# A minibinder against a Bradyrhizobium thioesterase domain-containing protein

How can a small helical protein cover a patch of oily side chains while also accommodating the polar groups among them? That is the problem posed by this site on a thioesterase domain-containing protein from an unclassified Bradyrhizobium, where loops and helices present hydrophobic residues alongside a histidine, an arginine and stretches of backbone. All structures and binding effects described here are computed predictions, not measurements.

The target sequence is: MFLLRGFMNIFSLGMDQLAYELQQKGIRADVSNHASWSSVASEAAAECKSGKIGSVILVGHSLGAGAAVDAARQLQQDGVRVALVVTLDPVSTTHAPSNVARLENYYLSNGVGAAVQKDAGFHGKLQNIDLANRPDAGHVAVSRLPDIHKRIIAQISAASGISCR

The starting binder, of 71 residues, is: FDERKFKWAARNFSRFLKLKAEGKADPEIARNLARSLRRIWREQRKKLNPFQYRLGKHIFEEMLREIEEFL

A model of the two together, with the target as the first chain:
């Protein structure tokens, strides 16, 4: 599982906590800078092809949300399936690639975030969840919300059976 | 722009959030943090492209709002 941090590598304050919570549940979680998304995709592809991992899951916040989708798109070119992409308030419009089984986007329509769109060949499940009505939500705060962490962890557990091959 | 100043801002805001959650946040330290965040933003915003400016402004305003709500 690969987590991508957002703006200037620094304002994704909840991503390390999410990775820690996953690790406490025995789920491998690697946190990377959004600028490393191509290296993350290459590593995920190599591990999938060697059988070191059975499924690929990507989570990104802010600029890291777009980077997670870019990583999924690179994996599509390598013939690798992505079980789950979770985006937290992506800061530009992006499109779910056809190799993604499920994309779950949490965003604020009243700020800098965007809904995710479908690519033409996308047949998975896309869910855009608008948090604009939550007073505790925000572009930075969304990565720290405990109920969203709990939901993401549940979705990761549900998605782990979807093969990357 | 100076990435070290943005890293300082994030570290100190994260520490404030931890102390607030533990009931140990000091209002005087929080006020000093707010002043420093305003200074960093005022200094650095001139060095950002339009996209970075819009995103950075939103982030700094959100951080300052959380501090002010504590105060």
């Amino acid at each position: 599982m690969f987590l991508l941090r957002g703006f200037m590598n620094i304002f994704s304050l909840g991503m390390d906590q999410l990775a820690y919570e996953l690790q406490q549940k025995g789920i491998r979680a690697d946190v990377s800078n959004h600028a490393s998304w191509s290296s993350v995709a290459s590593e995920a592809a190599a591990e999938c092809k060697s059988g070191k991992i059975g499924s690929v899951i990507l989570v990104g916040h802010s600029l890291g949300a777009g980077a997670a989708v870019d990583a999924a798109r690179q994996l599509q070119q390598d013939g690798v399936r992505v079980a789950l992409v979770v985006t937290l308030d992506p800061v530009s419009t992006t499109h779910a690639p056809s190799n993604v089984a499920r994309l779950e986007n949490y965003y604020l329509s009243n700020g800098v975030g965007a809904a995710v769109q479908k690519d033409a060949g996308f047949h998975g499940k896309l869910q855009n969840i608008d948090l604009a009505n939550r007073p505790d939500a925000g572009h930075v705060a969304v990565s720290r919300l405990p109920d969203i962490h709990k939901r993401i962890i549940a979705q990761i557990s549900a998605a782990s059976g979807i093969s990357c091959r | 722009f100076d990435e070290r100043k943005f890293k300082w801002a994030a570290r100190n805001f994260s520490r404030f959030l931890k102390l607030k959650a533990e009931g140990k946040a000091d209002p005087e330290i929080a006020r000093n943090l707010a002043r420093s965040l305003r200074r960093i933003w005022r200094e650095q915003r001139k060095k950002l492209n339009p996209f970075q400016y819009r995103l950075g402004k939103h982030i700094f305003e959100e951080m300052l709002r959380e501090i002010e709500e504590f105060l």

The binder meets the target mainly through its first and third helices. Every mutation is in the binder, and each mutant is compared with its parent, the best design up to that point.

1. The first mutant has valine in place of Ile59 and aspartate in place of Glu66, both on helix 3. Ile59 rests against the target's Phe7, Phe11, His139 and Val140, while Glu66 forms a salt bridge with target Arg144. The pair is predicted to be damaging, and the mutant has no reliable pose. Each side chain loses a carbon, which could loosen the packing or stretch the salt bridge.

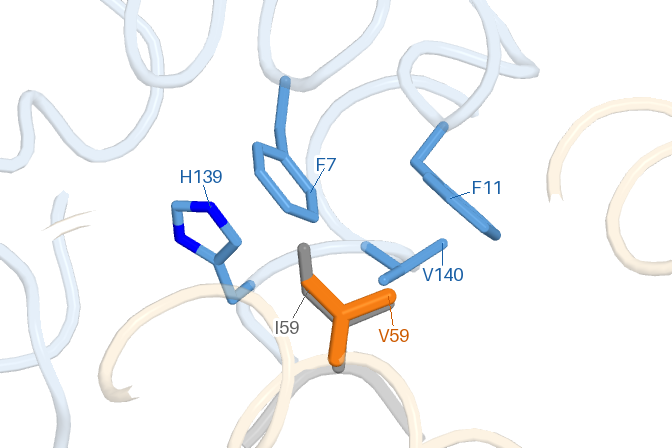
Valine in place of Ile59, with the old side chain gray, the new one orange, and target Phe7, Phe11, His139 and Val140 blue. Throughout, dashed lines are the polar contacts of just the one model drawn; the text counts only contacts that most of the models share.

2. Arginine goes in place of both Lys7 and Glu62. Lys7, on helix 1, lies against target Ile10; Glu62, on helix 3, hydrogen-bonds to the backbone of target His139, Val140 and Ala141. This mutant scores far below the parent and cannot be placed with confidence. A carboxylate can accept hydrogen bonds from backbone NH groups and arginine cannot, so position 62 is the likelier cause.

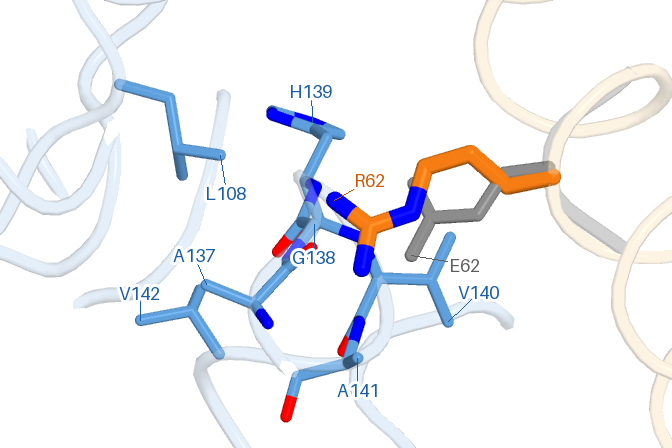
Arginine in place of Glu62, overlaid on the parent's pose near target Gly138, His139, Val140 and Ala141.

3. Helix 3 receives methionine in place of Gly56, which grazes target Phe7, and tyrosine in place of Ile59, which sits among target Phe7, Phe11, His139 and Val140. By the model, the result is much less likely to bind. No dependable pose emerges, but two enlarged side chains about a turn apart may crowd the interface.

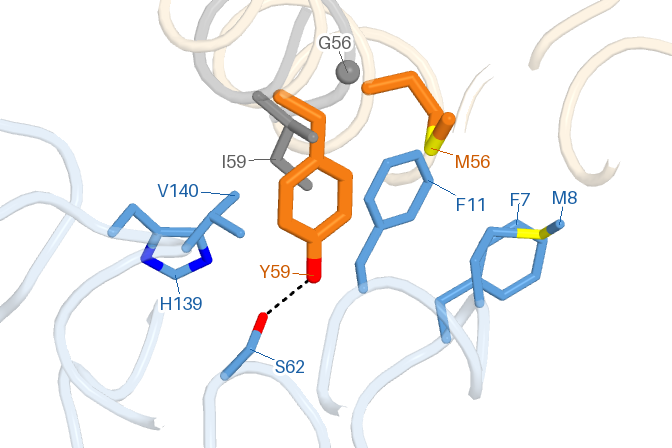
Tyrosine in place of Ile59 and methionine in place of Gly56, with target Phe7, Phe11, His139 and Val140.

4. Helix 1 takes arginine in place of Glu3 and asparagine in place of Ser14. Glu3 only brushes target Met8 and Ile10, as Ser14 does target Leu13. The combination is predicted to be advantageous and becomes the parent. Asn14 now packs against target Leu13, while Arg3 finds no lasting contact. Asparagine's longer reach is a plausible reason, though the charge reversal may also contribute.

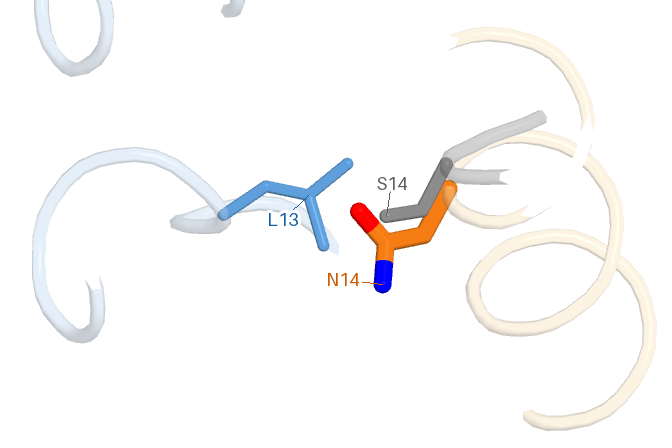
Asparagine in place of Ser14, beside target Leu13.

5. This mutant carries leucine in place of Phe6, which leans on target Met8, and serine in place of Gly56, at the edge of target Phe7. The mutations are predicted to be tolerated, with no clear gain, so the parent stays. Leu6 has no steady contact, Ser56 only skims target Phe7, and binder Leu55 loses target Val91. The lost contacts seem to matter little here.

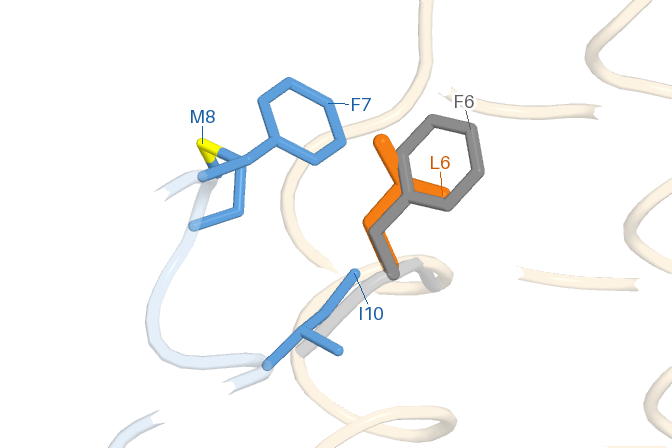
Leucine in place of Phe6, with target Phe7, Met8 and Ile10.

6. Phenylalanine in place of Leu55 comes with lysine in place of Ile59. Leu55 touches target Phe7, Leu63, Val91 and His139, and Ile59, a turn along helix 3, covers the adjoining patch out to target Phe11 and Val140. Together the mutations are predicted to destabilize the complex severely. The pose is uncertain, but burying a charge is usually costly, and the larger ring may fit poorly too.

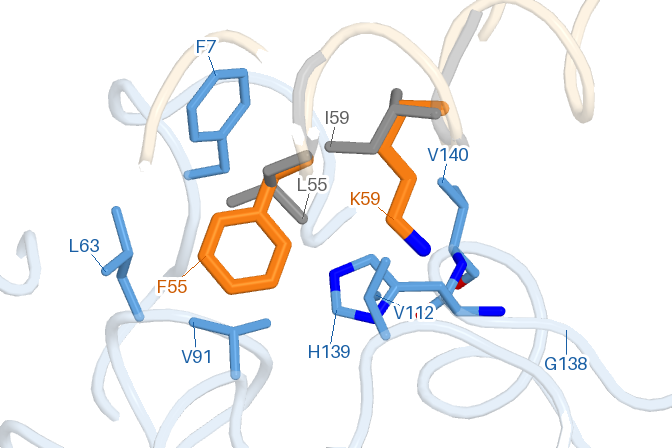
Lysine in place of Ile59 and phenylalanine in place of Leu55, overlaid on the parent's pose near target Phe7, Leu63, Val91, His139 and Val140.

7. Methionine in place of Phe1, the terminal residue lying on target Met8, accompanies phenylalanine in place of Leu55, amid target Phe7, Leu63, Val91 and His139. The mutant scores far below the parent, without a trustworthy pose. The mutation shared with mutant 6 suggests that a rigid ring is ill suited to the space leucine fills.

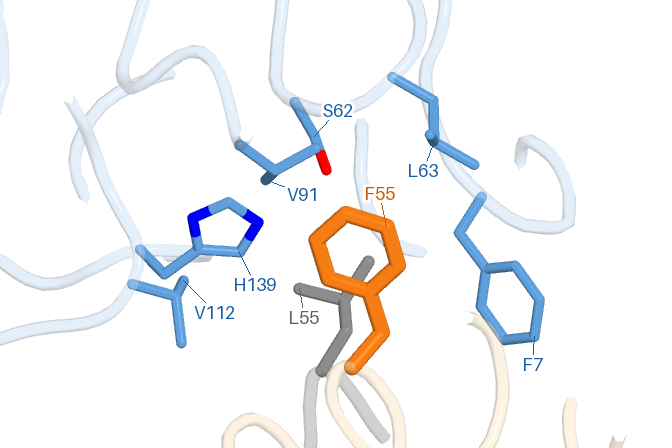
Phenylalanine in place of Leu55, with target Phe7, Leu63, Val91 and His139.

8. Here there is phenylalanine in place of Leu48, a loop residue just reaching target Met8, and arginine in place of Glu62, the partner of the target backbone from His139 to Ala141. The effect is predicted to be highly damaging, and the binder's placement is unresolved. As in mutant 2, losing the carboxylate is the probable cause.

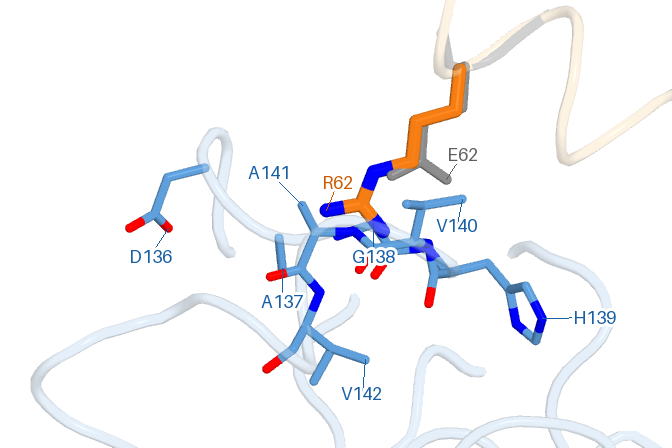
Arginine in place of Glu62, superimposed on the parent's pose beside target Asp136 through Val142.

9. Tyrosine in place of Asn14 is combined with phenylalanine in place of Leu55. Asn14 contacts target Leu13, and Leu55 the cluster around target Phe7 and Leu63. Binding is far less likely, by the model, and no convincing pose is found. Phe55 has now fared badly with three different partners, which points to it without clearing Tyr14.

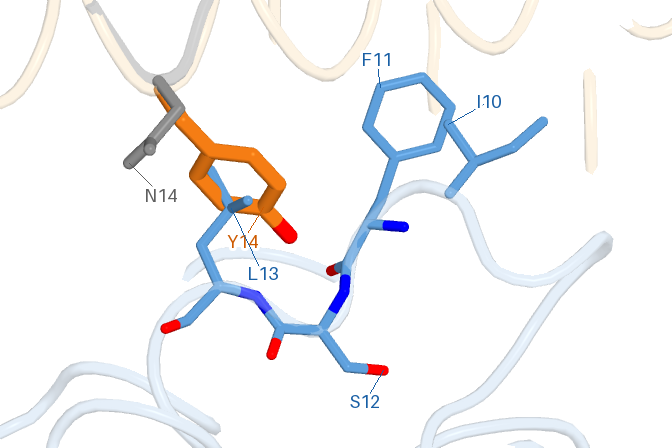
Tyrosine in place of Asn14, overlaid on the parent's pose near target Ile10, Phe11, Ser12 and Leu13.

10. Valine goes in place of both Phe1 and Leu55, and tyrosine in place of Glu62. On the target, the old residues meet Met8, the cluster around Phe7 and Leu63, and the backbone from His139 to Ala141, respectively. The set is predicted to destabilize the complex greatly. With the pose in doubt, one can only infer that reduced packing and lost hydrogen bonds may both count.

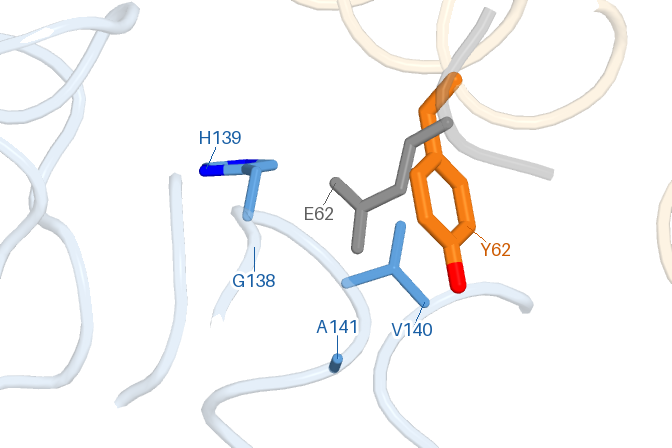
Tyrosine in place of Glu62, with target Gly138, His139, Val140 and Ala141.

11. The mutations are phenylalanine in place of Leu17, aspartate in place of Gln52 and threonine in place of Ile59. Leu17 lies along target Arg144, Gln52 grazes target Phe7, and Ile59 fills the patch around target Phe11 and Val140. This design scores far below the parent and yields no firm pose. Threonine is smaller and more polar than isoleucine, so it may suit that patch poorly, although the other mutations could share the blame.

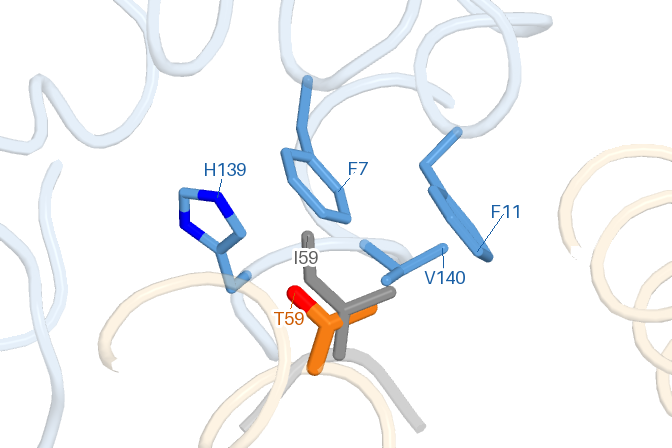
Threonine in place of Ile59, with target Phe7, Phe11, His139 and Val140.

12. Helix 3 takes phenylalanine in place of Gln52, which hardly reaches target Phe7, and asparagine in place of His58, which contacts target Val112 and His139. The pair is predicted to stabilize the complex and is carried forward. Phe52 packs against target Phe7, while Asn58 keeps only target Val112. Elsewhere, binder Arg54 gains a hydrogen bond to the backbone of target Gly111, Arg3 reaches target Met8, and Leu55 loses target Val91. Both the aromatic packing and the new hydrogen bond could explain the gain.

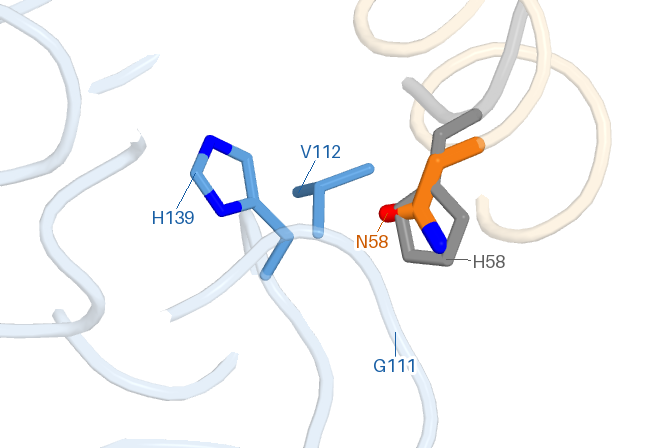
Asparagine in place of His58, with target Gly111, Val112 and His139.

13. On helix 1, glycine stands in place of Ala10, which nestles against target Ile10 and Phe11, and alanine in place of Asn14, which touches target Leu13. The mutant is less likely to bind, by the model. Gly10 makes only glancing contact, while Ala14 still meets target Leu13. The cost may come from the missing methyl group, glycine's flexibility or the loss of asparagine's amide.

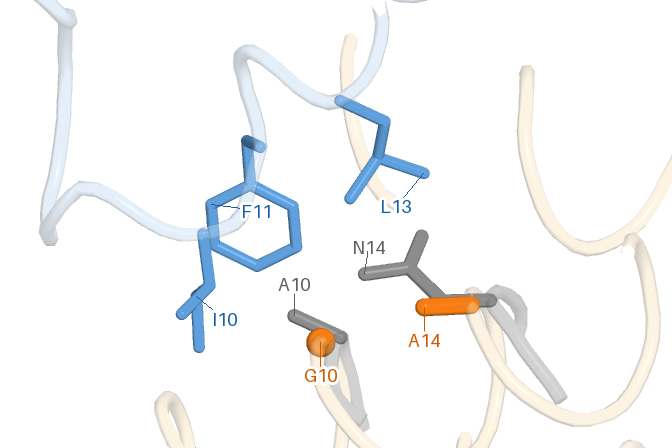
Glycine in place of Ala10 and alanine in place of Asn14, with target Ile10, Phe11 and Leu13.

14. This mutant has glutamine in place of Lys7, glycine in place of Ala10 and tyrosine in place of Phe13. Lys7 touches target Ile10, Ala10 touches target Ile10 and Phe11, and Phe13 has no steady contact in this parent. It scores above the parent and replaces it. Gln7 keeps target Ile10 and adds a hydrogen bond to the backbone of target Met8. Gly10 again touches only lightly, Tyr13 has no lasting partner, and binder Glu66 loses its salt bridge with target Arg144. The new hydrogen bond may outweigh these losses, so carrying Gly10 forward does not show that it helps.

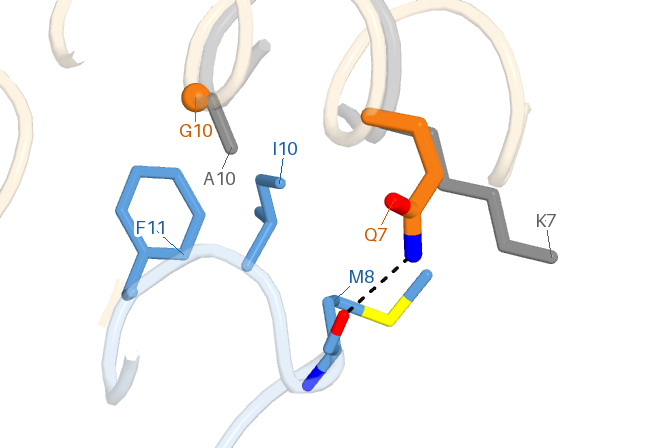
Glycine in place of Ala10 and glutamine in place of Lys7, with target Met8, Ile10 and Phe11.

15. Isoleucine in place of Arg54 is paired with valine in place of Leu55. Arg54 bonds to the backbone of target Gly111 and rests on target Val112; Leu55 now contacts target Phe7 and His139. The change is predicted to be very damaging. Ile54 retains target Val112 but not the hydrogen bond, and Val55 meets target Val91 instead of leucine's partners. Either loss could matter, as could putting adjacent beta-branched residues in a helix.

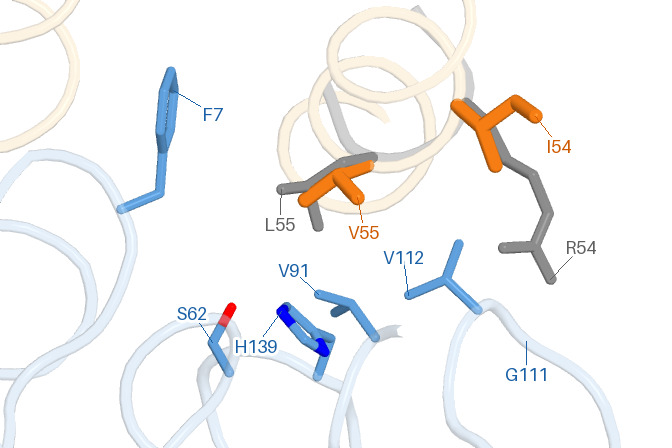
Valine in place of Leu55 and isoleucine in place of Arg54, with target Phe7, Val91, Gly111, Val112 and His139.

16. Arginine goes in place of Glu28 on helix 2, and asparagine in place of Glu69 on helix 3. Neither glutamate has a regular partner on the target. The mutant scores about level with the parent and is not kept. The new residues also make no steady contact, suggesting that charge at these positions matters little.

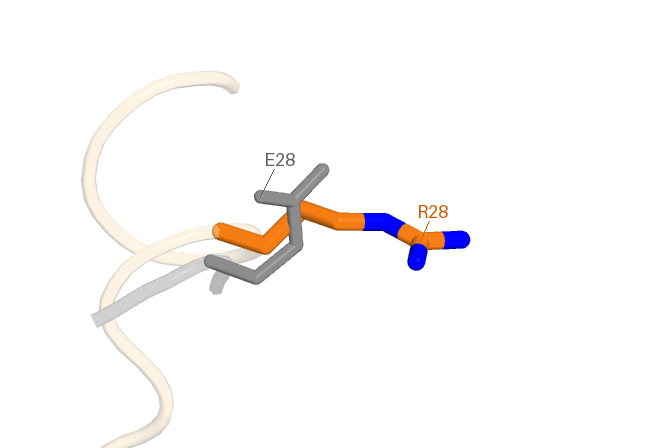
Arginine in place of Glu28, with no target residue near enough to be drawn.

17. The binder receives tyrosine in place of Asn14, valine in place of Phe51 and leucine in place of Asn58. In this parent, Asn14 hydrogen-bonds to target Arg144 and the backbone of target Ile10, Phe51 covers target Leu63 and Val91, and Asn58 touches target Val112. These mutations are predicted to destabilize the complex markedly. Tyr14 keeps the backbone bond and lies against target Ile10, Leu13 and Arg144, but no longer hydrogen-bonds to the arginine. Val51 merely brushes target Leu63, and Leu58 adds target His139. Binder Leu55 picks up target Leu63 and Val91, while Arg54 loses its bond to target Gly111. The added packing apparently cannot make up for the lost ring and hydrogen bonds.

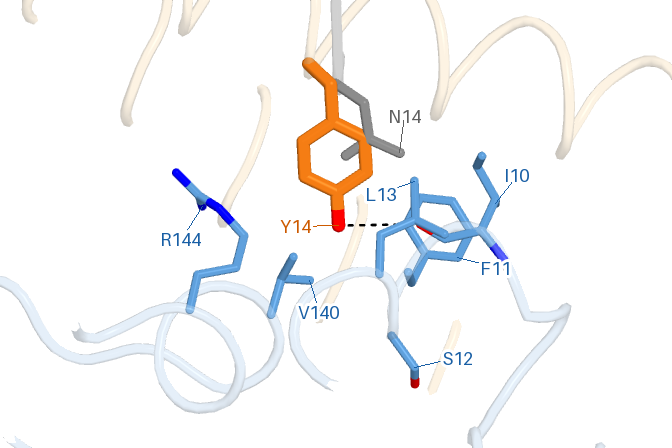
Tyrosine in place of Asn14, with target Ile10, Leu13, Val140 and Arg144.

18. Glutamate in place of Ala21, on helix 1, accompanies phenylalanine in place of Gly56, on helix 3. Neither old residue consistently touches the target. The pair is predicted to be tolerated but neutral, and the parent stays. Phe56 settles against target Phe7 and Phe11. Target Phe7 also gains binder Phe1 but loses binder Phe6 and Leu55, so the ring may simply trade one set of contacts for another.

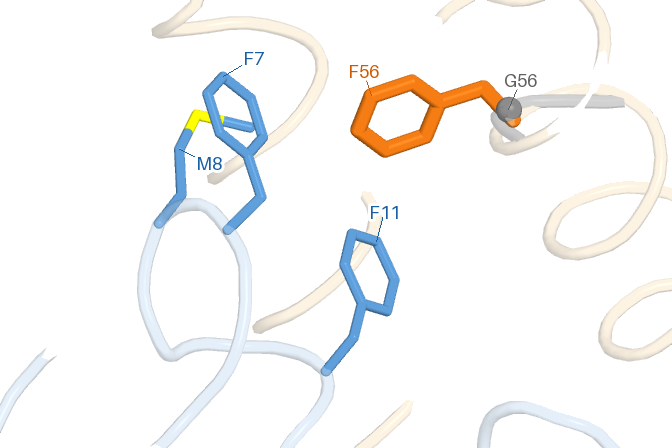
Phenylalanine in place of Gly56, with target Phe7, Met8 and Phe11.

19. Methionine in place of Ala25, in a loop, is combined with phenylalanine in place of Gly56; both old residues lack a steady target contact. By the model, this mutant is about as likely to bind as the parent, which is retained. Phe56 again meets target Phe7 and Phe11 with the same rearrangement around it, supporting the idea of an even exchange.

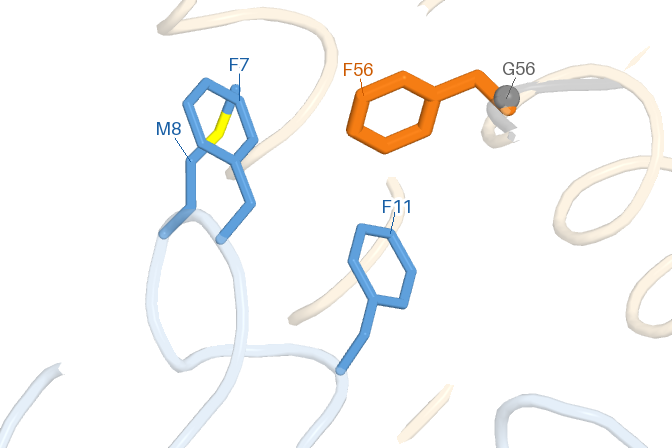
Phenylalanine in place of Gly56, beside target Phe7, Met8 and Phe11.

The best design overall is mutant 14, which scores far above the starting binder in the predictions and has a confidently modelled interface. It carries Arg3 and Asn14 from mutant 4, Phe52 and Asn58 from mutant 12, and its own Gln7, Gly10 and Tyr13.

Its sequence is: FDRRKFQWAGRNYNRFLKLKAEGKADPEIARNLARSLRRIWREQRKKLNPFFYRLGKNIFEEMLREIEEFL

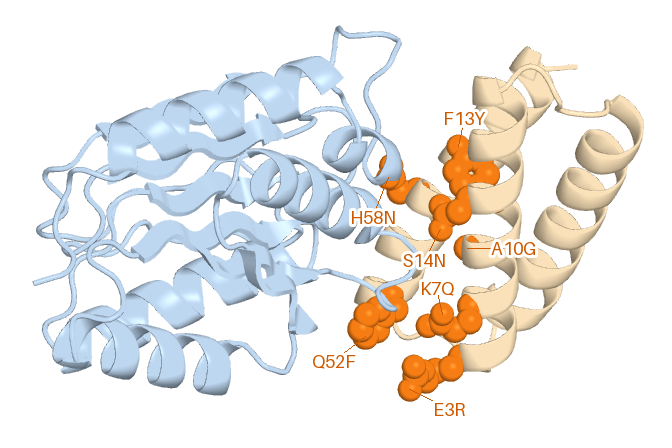
The whole final complex, with the target pale blue, the binder pale orange and the side chains that differ from the start as orange spheres.

What does this target want from a binder? Because mutations always come in groups, individual roles are inferred, but the predictions favor an interface centered on binder Leu55, Ile59 and Glu62. Leucine suits target Phe7 and His139, isoleucine suits target Phe11, His139 and Val140, and the carboxylate suits the target backbone from His139 to Ala141. Nearby, they favor aromatic rings at binder position 51, over target Leu63 and Val91, and at 52, against target Phe7. Around this core, the favored design reaches target backbone with polar side chains: Gln7 to target Met8, Asn14 to target Ile10 and Arg54 to target Gly111.

The predictions argue against resizing binder Leu55, making Ile59 smaller, bulkier or charged, and replacing the carboxylate of Glu62. Extra bulk at position 56 and charge changes away from the interface bring no predicted benefit.